Interviewer: The target is a bacterial HTH hxlR-type domain-containing protein: MPCATKIVAHQGPSKAMSLKAPRSTRPIMRLLDLMGRRWTLRILWELHQQPGQTFRSLRERCADISPSVLNTRLTDLREARLIAAEDGYTLTPEGRELGCLMMPLYHWAEGHFANEAPPKEG

The starting design is an 84-residue minibinder: QELTLEDFEEMMKAGFLGGDDFLEMLDFYEKRGDEEAYEDFKELAKDQLKKADDPKLKKFFEKAASISKKEFEELAEKYAKSRQ

Computed backbone of the complex, before any changes:
Amino acid sequence: MPCATKIVAHQGPSKAMSLKAPRSTRPIMRLLDLMGRRWTLRILWELHQQPGQTFRSLRERCADISPSVLNTRLTDLREARLIAAEDGYTLTPEGRELGCLMMPLYHWAEGHFANEAPPKEG
Amino acid sequence: QELTLEDFEEMMKAGFLGGDDFLEMLDFYEKRGDEEAYEDFKELAKDQLKKADDPKLKKFFEKAASISKKEFEELAEKYAKSRQ
Repeated sequence: MPCATKIVAHQGPSKAMSLKAPRSTRPIMRLLDLMGRRWTLRILWELHQQPGQTFRSLRERCADISPSVLNTRLTDLREARLIAAEDGYTLTPEGRELGCLMMPLYHWAEGHFANEAPPKEG
Repeated sequence: QELTLEDFEEMMKAGFLGGDDFLEMLDFYEKRGDEEAYEDFKELAKDQLKKADDPKLKKFFEKAASISKKEFEELAEKYAKSRQ
């Protein structure tokens, strides 16, 4: 059962702001910093589709992301308590909720930018 | 010269936050039969060694990057037993 409903989550207290090395006390900026790093959304998507994946499976599904970059992304996601590493990588309940909130944005962007030529990578 | 589970604990206490991925590769090998976990373990260690400035981290990654298959299998078995 991927996403049962769109959830208008109640904001809880910002207790999660005690992450090890926070750059900002504004929760939305913390989220944007995390989600804006390459591969982060892709990893959440892959774990939403297939929980319990191995490190290698994620590397392959993320176009053979380097081990060091994948390690950093998984560490960041674990520190944010969005994934867990127990018998493979899985989404926490919070990670599943975030994925469901991001899915409509992902589809909106796919539709909105579908007719634009992507930027050339240097 | 051998990599031990105590080495992992010391590294994580010293602030190396990515140690869980190395431990998961031991579990993938032992519990799931993931035969490529050994190569992933070494490859991650080699990548981390290129970035390490701390002498303790360098020694840890050097040991991990040069781990033999037999040593890796023994470590994975020890880790699986320690979690029971």

Where does it sit?

Designer: Its second and third helices cover a site that includes the target's Phe55, Pro67, Asn71 and Tyr89, along with the positively charged Arg56, Arg59 and Arg78. Every structure and outcome here is computed rather than measured.

Interviewer: What happens with the binder substitutions glutamate 24 to valine and leucine 44 to valine?

Designer: That design ranks worse, so the start remains the working design. In helix 2, Glu24 hydrogen-bonds to the backbone of target Glu86, while Leu44 in helix 3 rests against target Pro67 and Asn71. Valine's side chain cannot make that bond and is shorter than leucine's, so either substitution could be responsible.

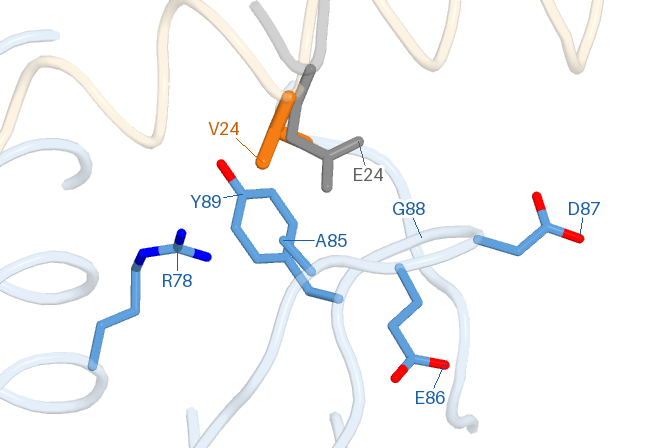
Glutamate 24 to valine near target Ala85, Glu86 and Tyr89, with the old side chain gray, the new orange and target residues blue. Dashes in these pictures mark polar contacts in a single prediction; the description keeps to bonds found in a majority of the models.

Interviewer: And leucine 44 to tyrosine alone?

Designer: It is predicted to bind far worse. A large ring may not fit leucine's space beside target Pro67 and Asn71. That is an inference, since the variant has no reliable placement on the target.

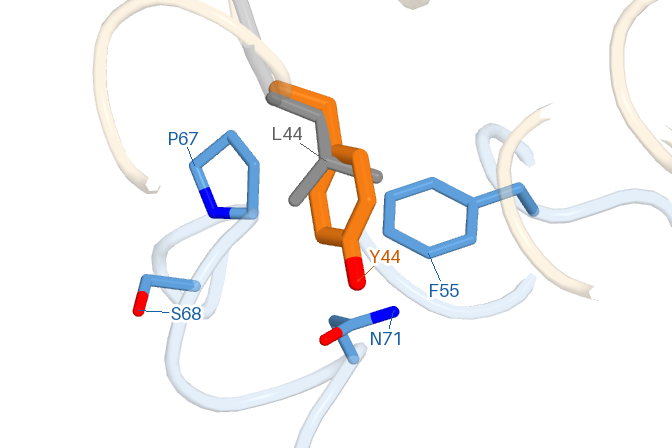
Leucine 44 to tyrosine, overlaid on the earlier pose beside target Pro67 and Asn71.

Interviewer: What about glycine 18 to threonine with arginine 32 to leucine?

Designer: Together they rank far worse. Gly18's loop backbone hydrogen-bonds to target Asn71, and Arg32 in helix 2 bonds to the backbone of target Gly52 and Asp87. Threonine may restrict the loop, and leucine lacks arginine's donors, but their effects cannot be separated.

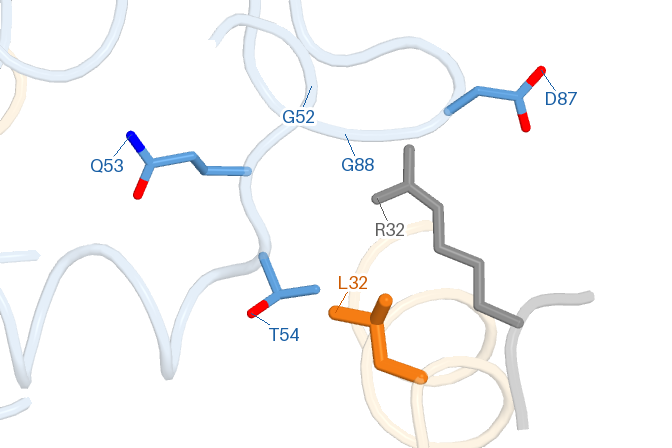
Arginine 32 to leucine, overlaid on the earlier pose near target Gly52 and Asp87.

Interviewer: Aspartate 34 to isoleucine?

Designer: That is expected to hurt greatly. This loop aspartate only grazes target Thr54, and the variant's placement is uncertain, so the contacts don't explain the drop.

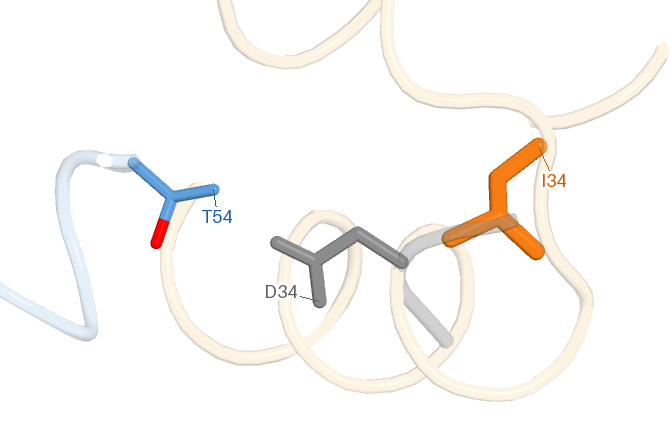
Aspartate 34 to isoleucine, superimposed on the earlier pose beside target Thr54.

Interviewer: How do aspartate 20 to tyrosine and methionine 25 to tyrosine fare?

Designer: They are predicted to diminish binding sharply. Both sit in helix 2, where Asp20 forms a salt bridge with target Arg78 and Met25 lies against target Phe55. The lost charge, the bulk replacing a flexible methionine, or both could matter.

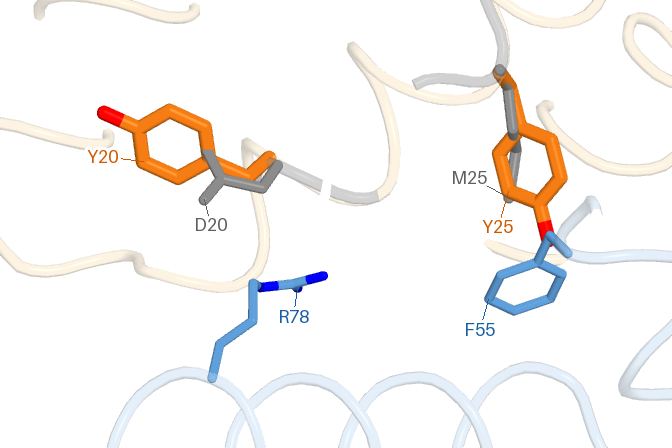
Aspartate 20 and methionine 25, each to tyrosine, overlaid on the earlier pose near target Arg78 and Phe55.

Interviewer: And glutamine 48 to histidine?

Designer: It ranks far worse. From helix 3, Gln48 hydrogen-bonds to target Asn71. Histidine can form hydrogen bonds too, but its rigid ring may not match the amide's reach and angle.

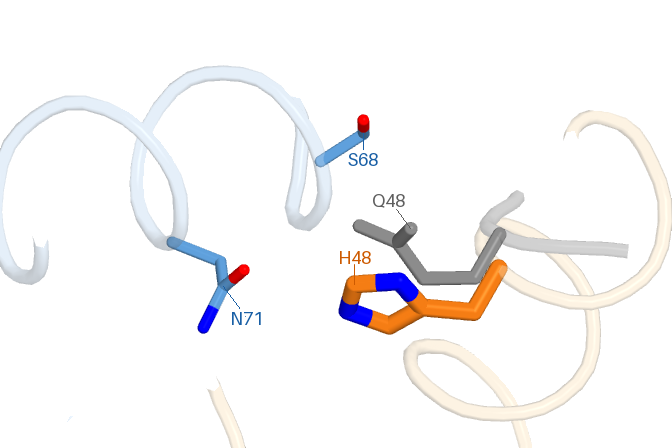
Glutamine 48 to histidine, with target Ser68 and Asn71.

Interviewer: Suppose aspartate 20 to tyrosine comes with arginine 32 to lysine?

Designer: Predicted binding is again far worse. Tyrosine removes the charge facing target Arg78. Lysine stays positive but may not span the backbone of target Gly52 and Asp87 as arginine's broad tip does. Neither can be blamed alone.

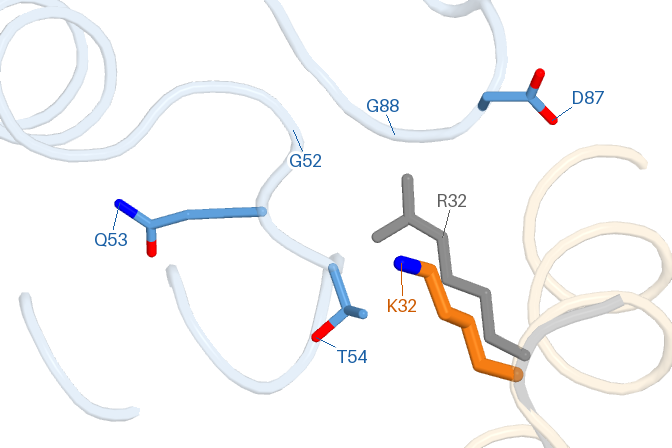
Arginine 32 to lysine, superimposed on the earlier pose near target Gly52 and Asp87.

Interviewer: What does phenylalanine 28 to tyrosine do?

Designer: It is expected to hurt badly. Phe28 in helix 2 nestles against target Thr54, Gly88 and Tyr89. Tyrosine adds only a hydroxyl, which suggests there is no room or polar partner for one.

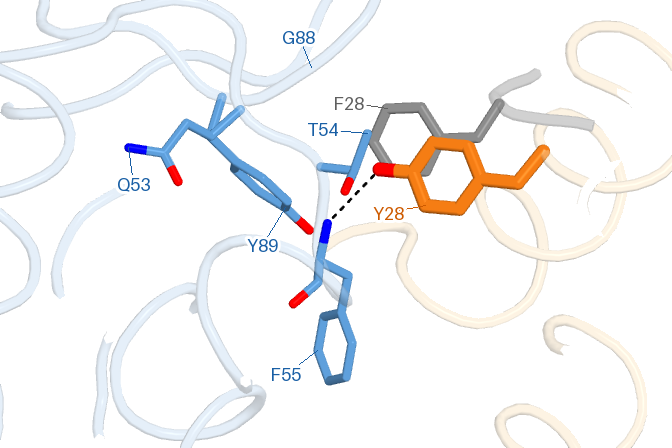
Phenylalanine 28 to tyrosine, among target Thr54, Gly88 and Tyr89.

Interviewer: What about glutamate 24 to aspartate with glutamate 36 to aspartate?

Designer: This ranks far better and becomes the working design. Both acids shorten by one carbon. Asp24 gives up contacts with target Glu86 and Tyr89, keeps Ala85 and gains a salt bridge with Arg78. Asp36, in helix 3, keeps its bridge to target Arg56 and no longer lies close to the like-charged Glu60. Better charge pairing at either position could explain the gain.

Elsewhere, binder Asp21, Phe28 and Asp34 gain packing against target Leu74, Ala85 and Thr54 respectively, while binder Glu43 leaves target Pro67.

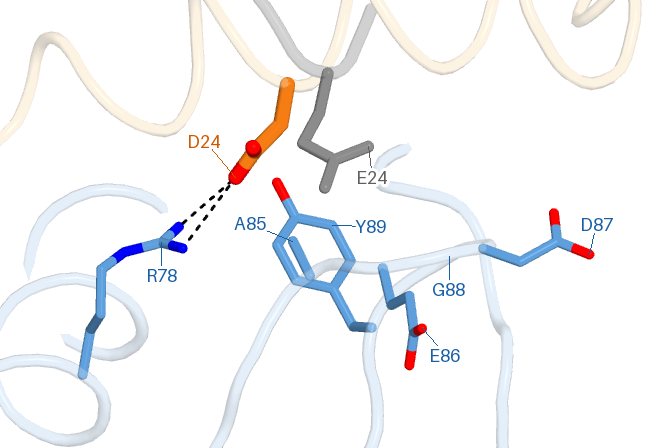
Glutamate 24 to aspartate, with target Arg78, Ala85, Glu86 and Tyr89.

Interviewer: From there, aspartate 24 to proline and phenylalanine 28 to glutamine?

Designer: That design is predicted to bind far worse. Proline cannot keep the bridge to target Arg78 and may distort helix 2. Glutamine replaces the ring lying against target Ala85, Gly88 and Tyr89 with a polar group. Either might suffice.

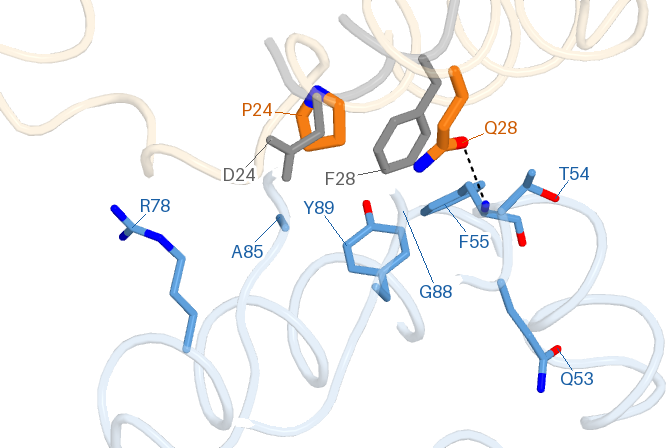
Aspartate 24 to proline and phenylalanine 28 to glutamine, near target Arg78, Ala85 and Tyr89.

Interviewer: Aspartate 40 to glutamate?

Designer: It ranks far worse despite keeping the charge. Asp40 in helix 3 fits against target Phe55 and Arg56, forming a salt bridge with the latter. An extra carbon probably pushes the acid out of position.

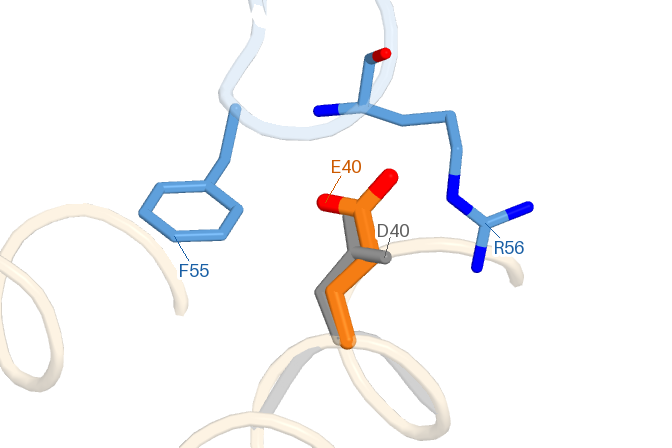
Aspartate 40 to glutamate, overlaid on the earlier pose beside target Phe55 and Arg56.

Interviewer: And aspartate 20 to valine with aspartate 21 to glutamate?

Designer: The pair is expected to hurt. Val20 still touches target Arg78 but loses the salt bridge. Next to it in helix 2, Glu21 keeps its own bridge to Arg78, yet trades hydrogen bonds with target Asn71 and Tyr89 for one with Thr75. Binder Gln48 also slips off target Ser68. Any of these losses could contribute.

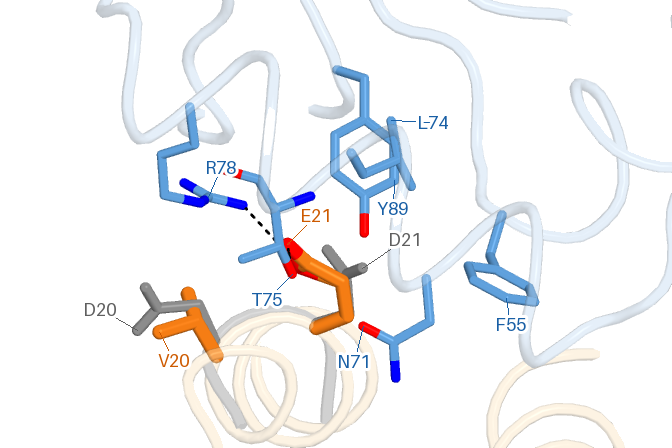
Aspartate 20 to valine and aspartate 21 to glutamate, with target Asn71, Thr75, Arg78 and Tyr89.

Interviewer: How does leucine 17 to lysine fare?

Designer: It is predicted to boost binding and joins the working design. Leu17, in a loop, leans on target Glu79, whereas lysine only brushes Thr75 and Glu79. A positive side chain may suit that acidic neighbour better than a hydrophobic one, although no salt bridge appears.

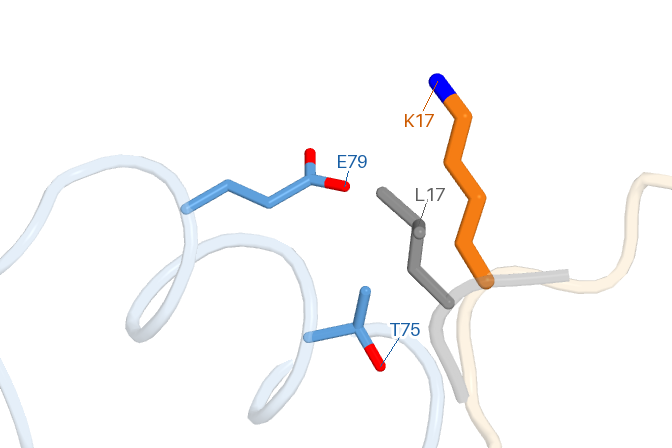
Leucine 17 to lysine, beside target Thr75 and Glu79.

Interviewer: What about aspartate 47 to glutamate with glutamine 48 to asparagine?

Designer: The ranking is about the same, so neither is carried forward. In helix 3, Glu47 preserves aspartate's packing with target Pro67 and Ser68 and its hydrogen bonds to Ser68. The shorter Asn48 loses the bond to target Asn71. Binder Phe28 gains contact with target Thr54, and binder Glu43 exchanges a bridge to target Arg56 for contact with Pro67. These shifts may cancel.

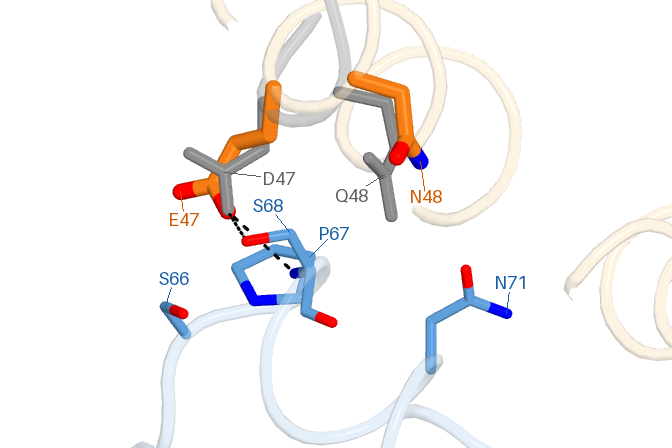
Aspartate 47 to glutamate and glutamine 48 to asparagine, near target Pro67, Ser68 and Asn71.

Interviewer: Aspartate 40 to serine with leucine 44 to asparagine?

Designer: This is predicted to diminish binding greatly. Serine has no charge to offer target Arg56, and asparagine puts a polar group where leucine covers target Phe55, Pro67 and Asn71. Both are plausible causes.

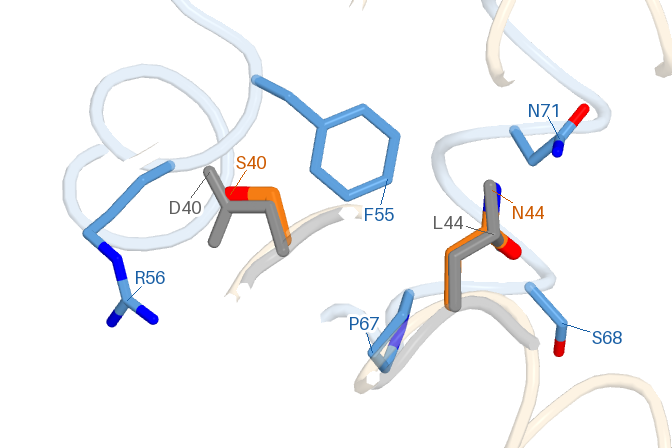
Aspartate 40 to serine and leucine 44 to asparagine, with target Phe55, Arg56 and Pro67.

Interviewer: And phenylalanine 16 to tryptophan with leucine 44 to phenylalanine?

Designer: The design ranks far worse. Loop residue Phe16 hardly reaches target Asn71, while Leu44 sits directly against the target. Both side chains grow, and without a dependable pose the cause is unclear.

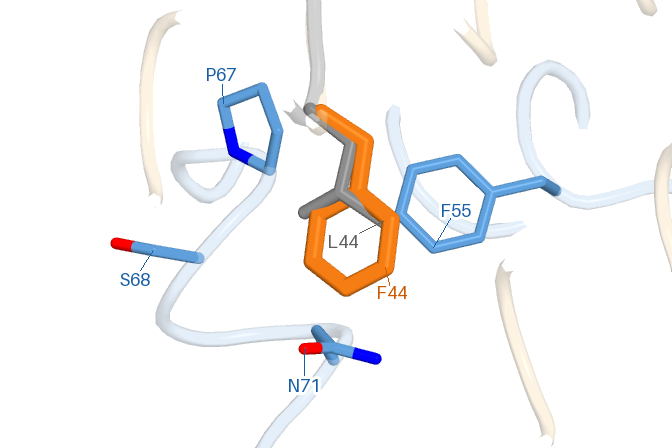
Leucine 44 to phenylalanine, overlaid on the earlier pose near target Phe55 and Asn71.

Interviewer: What does leucine 44 to phenylalanine do by itself?

Designer: It too is predicted to bind far worse, so a large drop does not require the tryptophan. Hydrophobicity alone seems insufficient beside target Phe55, Pro67 and Asn71, where shape probably matters too.

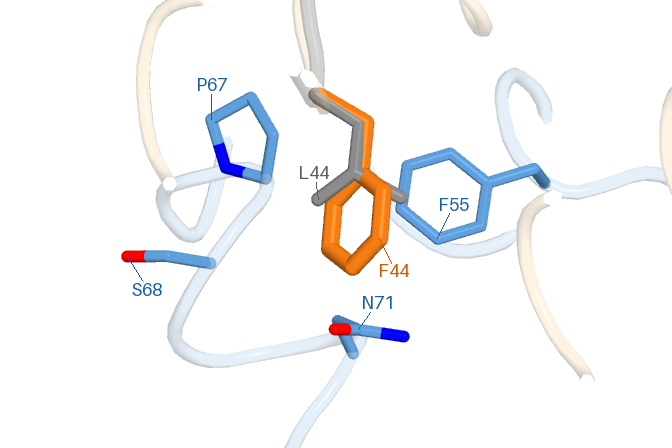
Leucine 44 to phenylalanine, superimposed on the earlier pose among target Phe55, Pro67 and Asn71.

Interviewer: And leucine 44 to tyrosine in the current working design?

Designer: It ranks far worse, as it does in the starting design. Since phenylalanine fares similarly, the ring's bulk near target Phe55 and Pro67 is a likelier cause than the hydroxyl.

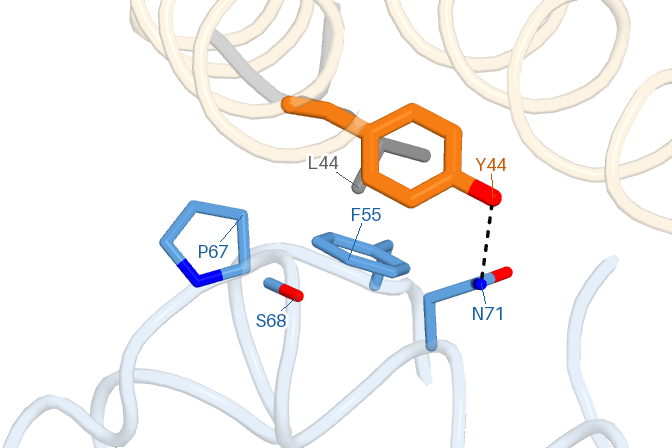
Leucine 44 to tyrosine, with target Phe55, Pro67 and Asn71.

Interviewer: Which design ranks best overall?

Designer: The one combining leucine 17 to lysine, glutamate 24 to aspartate and glutamate 36 to aspartate. It ranks far better than the start, with a confidently predicted interface. Its sequence is: QELTLEDFEEMMKAGFKGGDDFLDMLDFYEKRGDEDAYEDFKELAKDQLKKADDPKLKKFFEKAASISKKEFEELAEKYAKSRQ

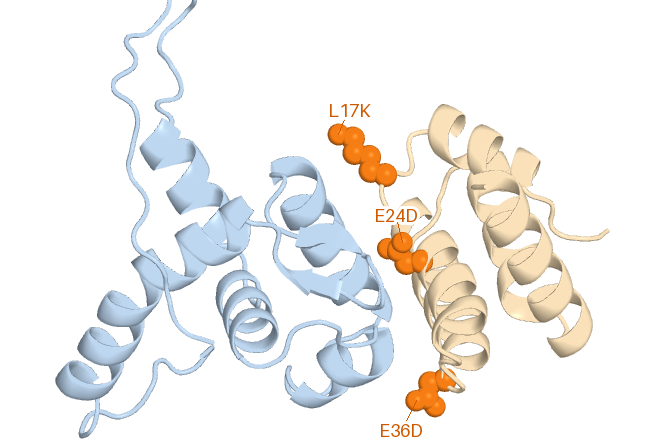
The final complex, with the target pale blue, the binder pale orange and side chains that differ from the start as orange spheres.

Interviewer: So what does this target want from a binder?

Designer: The predictions favor short acids facing its arginines: binder Asp20, Asp21 and Asp24 around target Arg78, and binder Asp36 and Asp40 at target Arg56. Binder Glu43 bridges target Arg56 and Arg59, while binder position 47 appears to accept either acid against target Ser68.

They also favor closely fitted nonpolar side chains, with binder Met25 and Leu44 on target Phe55 and binder Phe28 against target Tyr89. The binder's Gly18 backbone, Asp21 and Gln48 hydrogen-bond to target Asn71, and its Arg32 holds target Gly52 and Asp87. Near target Glu79, lysine is preferred to leucine at binder position 17.

The clearest things to avoid in the binder are those expected to hurt on their own: phenylalanine or tyrosine at 44, tyrosine at 28, glutamate at 40, histidine at 48 and isoleucine at 34.